Biochemist: What is the target, and what do we start from?

Structural biologist: It is an antitoxin VbhA domain-containing protein from Cyanobacteriota, and the binder is an antibody Fv. Both the structures and the binding effects are computed, by modelling each interface and scoring the model; nothing here is measured.

Biochemist: These are the sequences, with residues numbered sequentially along each chain.

Target: MSGKDVRESSQNANSQDAAELEKLKARVDRAIVDARLSREERDDIMRRIYADGRVSVEECEVLRLLQNKIWEGEIQID
Starting antibody: VH: QVQLQQPGAELVQPGTSVRLSCKASGYTFTEFLMHWVKQRPGQGLEWIGEIVPLSGITNYNEKFKTKATLTVDKSSSTAYMQLSSLTSEDSAVYYCTRPRSGTRALEYWGQGTLVTVSA VL: DIQMTQSPASLSASVGETVTITCRASGNINRKLAWYQQKQGKSPQLLVYNADNLHDGVPSRFSGSESGTQYSLKINSLQPEDFGSYYCQHYWDLVFTFGSGTKLELK

The predicted pose of the binder on its target:
């Protein structure tokens, strides 16, 4: 892989990843405010985190936040 | 080059446990999910589950939730699967496998470990 | 859980023939479907991902397609090295499901 191609591809992926990460954060924030989340929407959030076969540090933090809130009972799965 | 190294065979007694290893190389171990797949002789493939190596978070096929335990050792880039309370139904080849980047399709496969549970 | 119904279970064909293997998903899998080839005694190898994307290095005689919840793998002009087992697999849900497999035998 040429360094130029890798660098340009990483920059494009980072911009798209950042936008998708912000959407995921917003969905989790909404669930915290609502104190509930359907099983279907929980699974959709997790599908999107796992979708590219990779889980970034930032996605791990989102996943951990969601799981902790469910574990603590602050979000009810319905 | 991406490689997933598994021991070739394990001969075990019924009622015991075994821990299968999968040593990864050629990529950043903590960036990719690791999956495990079962194949009994002459039969198809069954997905067991996956683990996020960075955090240890797991997701299991319900069929295997009490049979299999997935862990990782990040310092050695090694994934593990422990199989408990072994029976003849557990005699199979077990693969570790890693997704292709950009999708969860399973691109890289270990050579598999043949587990034989003898009477 | 979404089920994958794969057919046929076995298939005999001659070199040069064209064959099609199908998988039907019991629900929407949003084209998150892969096809694998497994030669006897070997690990599975990825052929197609996302329903119709050919994995790197796979010969162009392989192709994937979709119609509704039915997914197909087509092999044009079979070669001797194409015999073995083929599996579909979805990765839409958190739980992955494989089809039961198709054993392709050369006549």
């Amino acid at each position: 892989m040429s360094g130029k191609d890798v660098r340009e591809s990483s920059q494009n992926a980072n911009s798209q990843d950042a936008a998708e990460l912000e959407k995921l954060k917003a969905r989790v924030d909404r669930a915290i405010v609502d104190a509930r989340l359907s099983r279907e929407e929980r699974d959709d959030i997790m599908r999107r985190i796992y979708a590219d076969g990779r889980v970034s540090v930032e996605e791990c933090e989102v996943l951990r936040l969601l799981q902790n809130k469910i574990w603590e009972g602050e979000i009810q799965i319905d | 080059q991406v490689q997933l190294q598994q021991p070739g065979a394990e001969l075990v007694q019924p009622g015991t446990s075994v821990r299968l290893s999968c040593k990864a190389s050629g990529y950043t171990f903590t960036e990719f999910l690791m999956h495990w797949v079962k194949q009994r002789p002459g039969q198809g493939l069954e997905w067991i589950g996956e683990i996020v190596p960075l955090s240890g978070i797991t997701n299991y096929n319900e069929k295997f939730k009490t049979k299999a335990t997935l862990t990782v050792d990040k310092s050695s880039s090694t994934a593990y699967m422990q199989l408990s309370s072994l029976t003849s139904e557990d005699s199979a080849v077990y693969y570790c496998t890693r997704p292709r980047s950009g999708t969860r399709a399973l691109e890289y496969w270990g050579q598999g470990t043949l587990v034989t549970v003898s009477a | 859980d979404i089920q994958m119904t794969q057919s046929p279970a076995s298939l005999s064909a001659s070199v040069g023939e064209t064959v099609t293997i199908t998988c039907r998903a019991s629900g929407n899998i949003n084209r998150k479907l892969a096809w694998y080839q497994q030669k006897q005694g070997k690990s599975p190898q990825l052929l197609v991902y996302n329903a119709d994307n050919l994995h790197d290095g796979v010969p162009s005689r392989f192709s994937g397609s979709e119609s509704g919840t039915q997914y197909s793998l087509k092999i044009n002009s079979l070669q001797p090295e194409d015999f073995g087992s083929y599996y579909c697999q979805h990765y839409w849900d958190l739980v992955f499901t494989f089809g039961s497999g198709t054993k392709l035998e050369l006549k």

Where does the antibody sit?

Structural biologist: In the model it covers the target's D52–V55 loop and the helices on either side. One helical stretch offers D43, M46, R47, Y50 and A51, the other V57, C60, L63, R64 and Q67. So the site mixes greasy patches with arginines. The heavy chain covers the loop and the second helix, while light-chain CDR3 reaches R47 and its neighbours.

Biochemist: The first candidate carries heavy L54F + P99I. In the starting design, L54 in CDR-H2 lies against target V57 and C60, and P99 in CDR-H3 sits on target G53. What happens?

Structural biologist: Predicted affinity falls sharply, so the start remains the best design so far. The model cannot place this variant with confidence, so it shows no reliable new contacts and doesn't say which mutation does the harm.

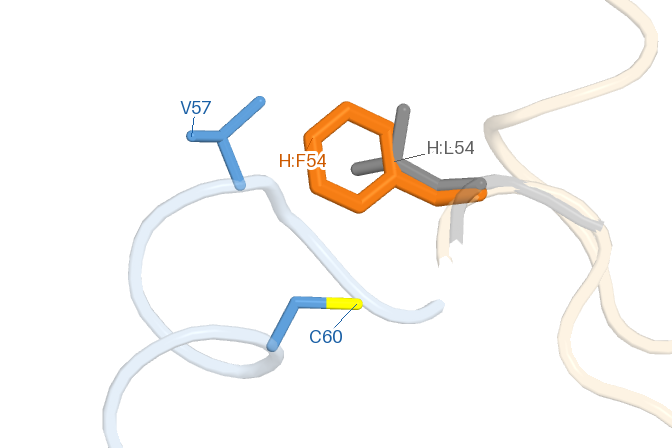
Heavy L54F laid onto the earlier design's pose, with the old side chain gray, the new one orange and target V57 and C60 blue. The close-ups each come from a single predicted structure, whose polar contacts are dashed; the text counts only contacts that most of the models share.

Biochemist: Next is light N30K + F96I. N30 is in CDR-L1 and F96 in CDR-L3, and neither has a steady contact with the target.

Structural biologist: The pair comes out ahead in the prediction and becomes the best design so far. Yet neither K30 nor I96 gains a steady target contact, so the contacts leave the rise unexplained.

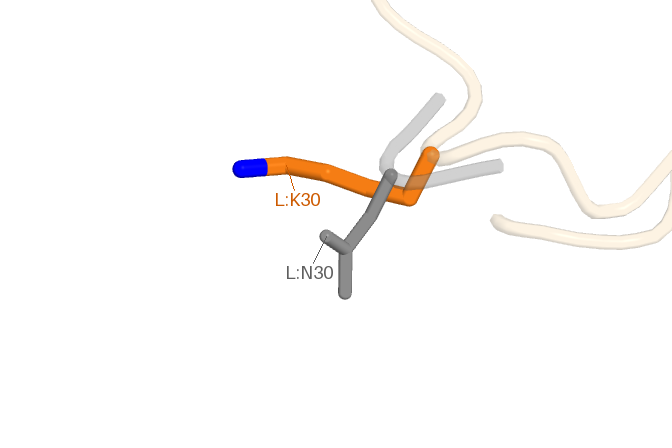
Light N30K, with no target residue close enough to be drawn.

Biochemist: Now heavy E31Y + I57M. E31, in CDR-H1, forms a salt bridge with target R54. I57, in CDR-H2, rests on target L63, R64 and Q67.

Structural biologist: This is a much poorer predicted binder, and it is dropped. Y31 only grazes G53, R54 and V55, and M57 keeps just L63. Losing the negative charge opposite R54 probably hurts, but the two mutations aren't separated.

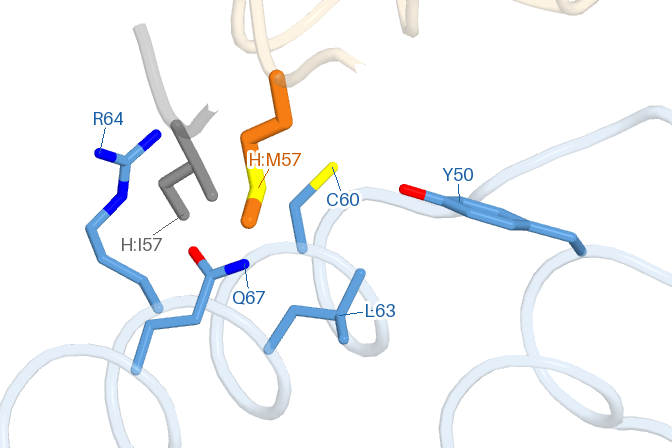
Heavy I57M near target Y50, C60, L63, R64 and Q67.

Biochemist: The following candidate joins heavy S101G in CDR-H3 to light D93N in CDR-L3. S101 hydrogen-bonds to target R54, and D93 makes a salt bridge with target R47.

Structural biologist: Predicted affinity rises, and both mutations are carried forward. The contacts don't explain it: G101 only brushes R7, D52 and R54, and N93 has slight contact with R47. Nearby, the backbone of heavy R104 gains a hydrogen bond with the backbone of target A51, while that of heavy T103 loses one with G53.

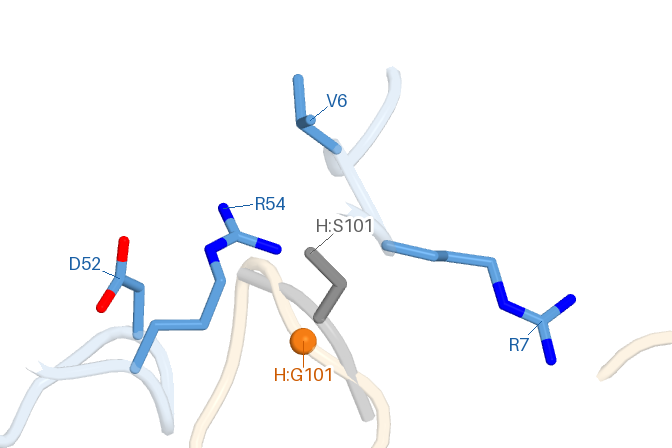
Heavy S101G, with the old binder laid onto the new pose, near target V6, R7, D52 and R54.

Biochemist: Light W92Y comes alone. W92, in CDR-L3, lies against target R47.

Structural biologist: It comes out behind in the prediction, so W92 stays. Y92 still rests on R47. Tyrosine is the smaller aromatic, so it may simply cover the arginine less well.

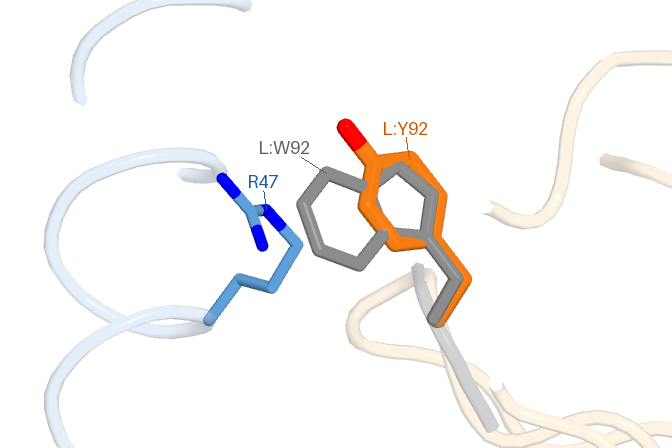
Light W92Y beside target R47.

Biochemist: What about heavy P99V on its own? P99 sits on target G53.

Structural biologist: It is expected to hurt, and proline is kept. V99 still meets G53, so the difference shows up elsewhere. Heavy S55 reaches C60 and heavy R104 reaches A51, but heavy E31 loses its backbone hydrogen bond with V55, L33 leaves V55 and N59 leaves Y50. Those losses may outweigh the gains.

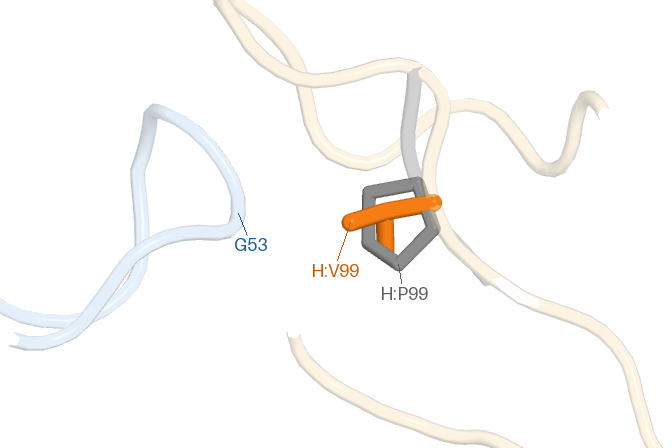
Heavy P99V beside target G53.

Biochemist: Heavy Y108T is next, near the end of CDR-H3. Y108 has only glancing contact with target R7.

Structural biologist: Predicted affinity is essentially unchanged, and the best design so far stands. T108 has no steady target contact, which suggests that the tyrosine's brush with R7 contributes little.

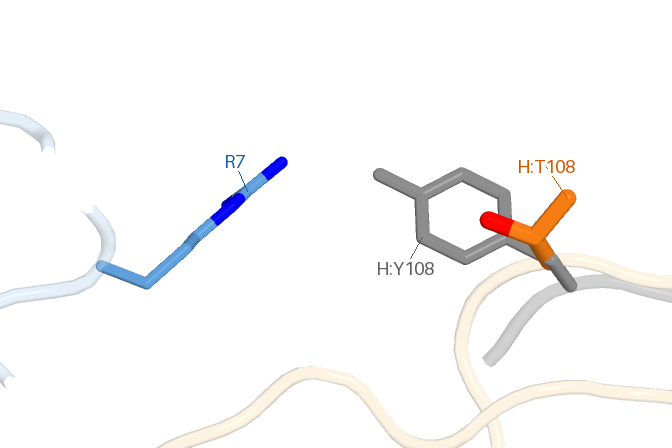
Heavy Y108T near target R7.

Biochemist: Then heavy F32N + light L94H. F32, in CDR-H1, covers target R54. L94, in CDR-L3, nestles against target D43, M46 and Y50.

Structural biologist: Predicted affinity drops a long way, and the pair is set aside. N32 merely skims G53 and R54, while H94 keeps D43 and M46 but loses Y50. Heavy L33 does reach R54, and S55 and I57 reach C60, but E31 loses its packing on R54 and its backbone hydrogen bond with V55, and V52 leaves Y50. Both replacements are more polar than the originals, which probably suits these contacts poorly; their shares can't be told apart.

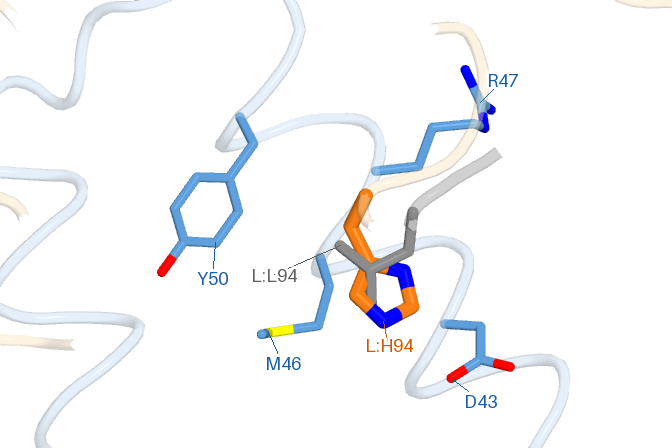
Light L94H near target D43, M46, R47 and Y50.

Biochemist: P99V returns, now as heavy P99V + R104T. R104 lies along target Y50, and its backbone hydrogen-bonds with that of A51.

Structural biologist: The pair is a far poorer predicted binder, and it goes no further. P99V alone costs less, so R104T appears to add to the damage, at least alongside V99. T104 only grazes Y50, A51 and G53, and its backbone hydrogen bond is gone. The whole pose also shifts, and heavy L54 loses C60. Threonine is much shorter than arginine, so it probably can't cover Y50 as well.

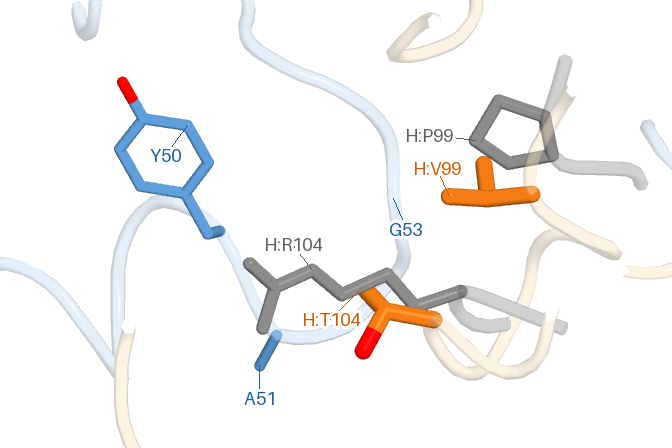
Heavy P99V and R104T near target Y50, A51 and G53.

Biochemist: Heavy F32L tests that CDR-H1 position by itself. F32 still covers target R54.

Structural biologist: It is expected to hurt, so F32 remains. L32 also rests on R54, but E31 loses its packing there and its backbone hydrogen bond with V55, and R104 loses its own with A51. An aromatic ring may suit the charged arginine better than leucine does.

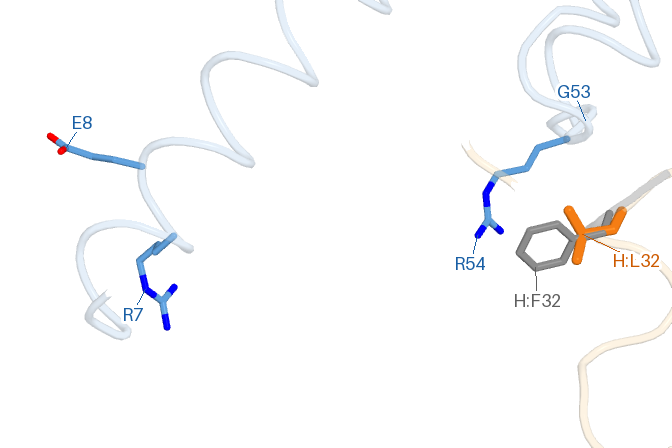
Heavy F32L near target R7, E8, G53 and R54.

Biochemist: Now heavy S55I, in CDR-H2. S55 just grazes target C60 and R64.

Structural biologist: This one is a better predicted binder and becomes the best design so far. I55 settles against C60, L63 and R64, though heavy N59 loses its contact with Y50. The likely reason is the larger greasy surface isoleucine offers to this helix.

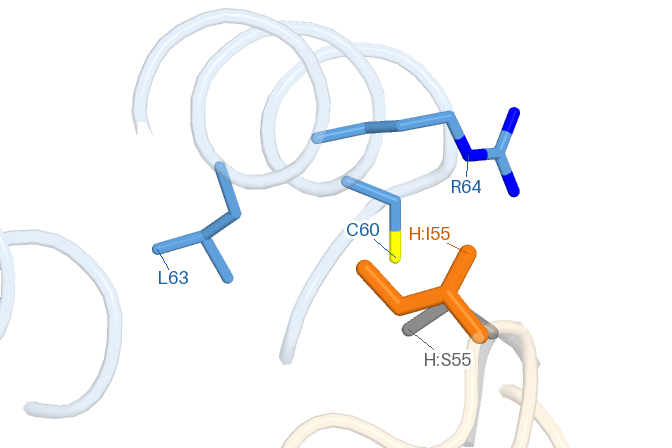
Heavy S55I near target C60, L63 and R64.

Biochemist: Heavy G101E + light L94Y follows. G101 lightly touches target D52 and R54, and L94 holds D43, M46 and Y50.

Structural biologist: Predicted affinity falls steeply, and the design is left as it was. E101 does form a salt bridge with R54, but Y94 keeps only M46. Heavy E31 also loses its packing on R54, and R104 trades its backbone hydrogen bond with A51 for side-chain packing there. The new charge pair evidently doesn't cover the costs, whichever mutation brings them.

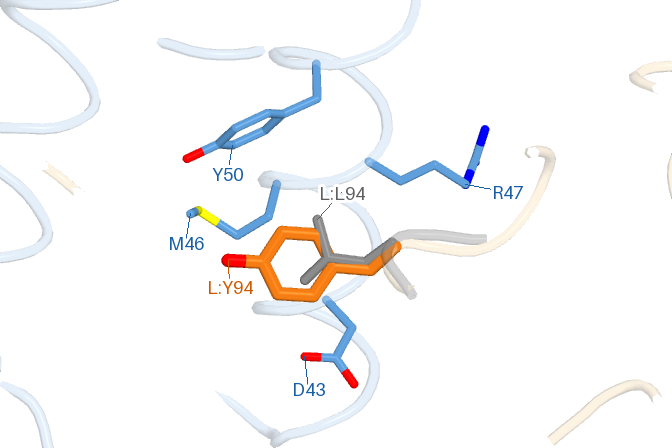
Light L94Y near target D43, M46, R47 and Y50.

Biochemist: Heavy I55P + I57S changes two CDR-H2 residues. I55 sits on target C60, L63 and R64, and I57 on L63 and Q67.

Structural biologist: It comes out far behind in the prediction, and both isoleucines stay. P55 holds only L63, and S57 swaps its packing for a hydrogen bond to Q67. Heavy L33 also lets go of V55. Lost greasy surface is the probable cause, though the shares are unknown.

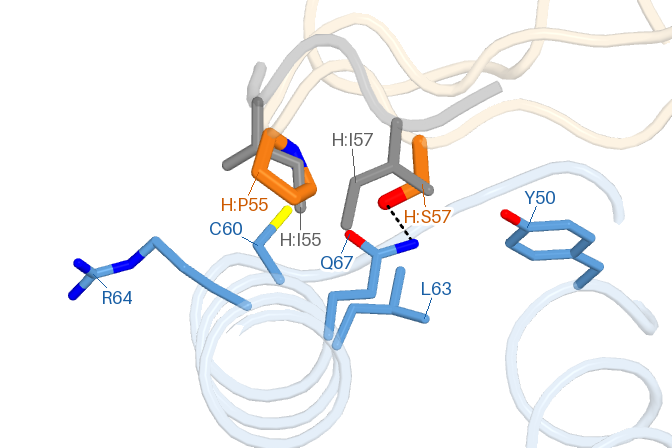
Heavy I55P and I57S near target Y50, C60, L63, R64 and Q67.

Biochemist: Light R31W is in CDR-L1, where R31 has no steady target contact.

Structural biologist: The prediction hardly moves, so R31 is retained. W31 does find target G3 and K4, and light N53 gains a hydrogen bond to K4. Contacts this far from the main site seem to add little.

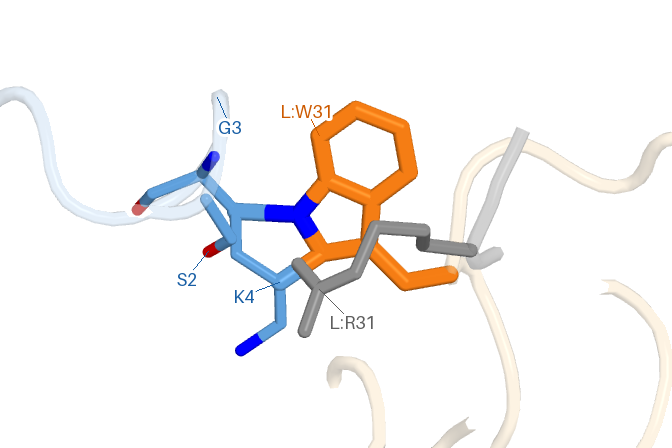
Light R31W near target S2, G3 and K4.

Biochemist: And light L94F alone? L94 lies against target D43, M46 and Y50.

Structural biologist: Predicted affinity falls, and leucine is kept. F94 holds M46 and Y50 but loses D43, even as heavy N59 gains a hydrogen bond to Y50. The bulkier ring may fit this spot less well.

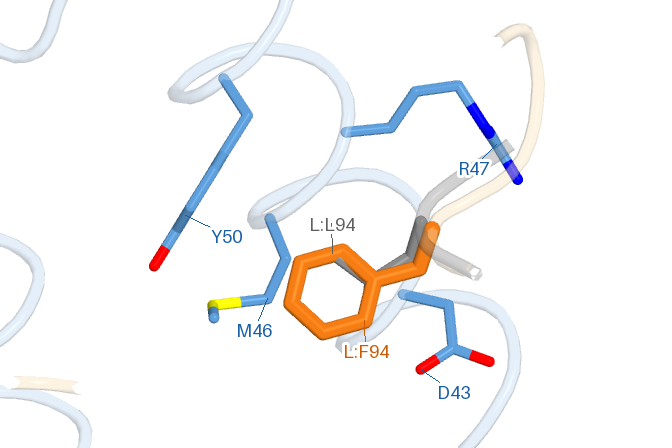
Light L94F near target D43, M46, R47 and Y50.

Biochemist: So which design finishes as the best?

Structural biologist: The one with light N30K, F96I and D93N plus heavy S101G and S55I. It is a far better predicted binder than the start, and its modelled interface is confident.

Final design: VH: QVQLQQPGAELVQPGTSVRLSCKASGYTFTEFLMHWVKQRPGQGLEWIGEIVPLIGITNYNEKFKTKATLTVDKSSSTAYMQLSSLTSEDSAVYYCTRPRGGTRALEYWGQGTLVTVSA VL: DIQMTQSPASLSASVGETVTITCRASGNIKRKLAWYQQKQGKSPQLLVYNADNLHDGVPSRFSGSESGTQYSLKINSLQPEDFGSYYCQHYWNLVITFGSGTKLELK

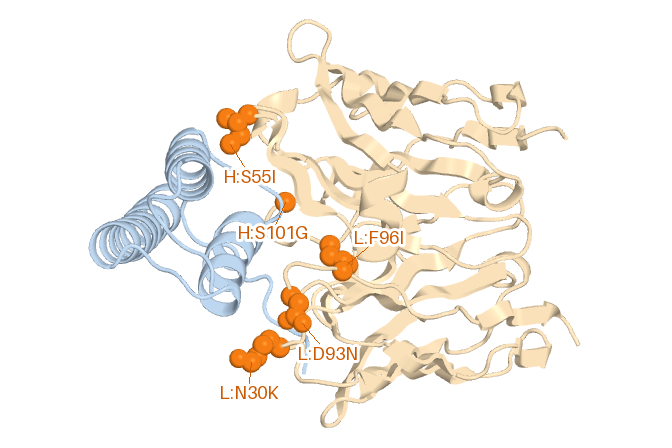
The whole final complex, with the target pale blue, the binder pale orange and the side chains that differ from the start as orange spheres.

Biochemist: What does this target want from a binder?

Structural biologist: Around target R54, the predictions favor an aromatic at heavy 32, where leucine alone hurts, and probably an acid at heavy 31, though E31Y is tried only alongside I57M. A further acid at heavy 101 brings no predicted gain in the one pair that has it.

Against the second helix, they favor greasy side chains in CDR-H2. Isoleucine at heavy 55 helps by itself. Leucine at 54 and isoleucine at 57 look worth keeping, but their replacements are tested only in pairs.

On the loop, keep proline at heavy 99, since even valine is expected to hurt. Arginine at heavy 104 also seems valuable beside Y50.

From the light chain, tryptophan at 92 suits R47 better than tyrosine does, and leucine at 94 suits the D43, M46 and Y50 pocket better than phenylalanine. Histidine and tyrosine at 94 appear only in pairs that do badly.

Avoid trading greasy contacts for polar ones, and don't count on a new contact to pay for itself. Heavy 108 and light 31 look tolerant. The gains from N30K + F96I and from S101G + D93N belong to the pairs, and their cause remains open.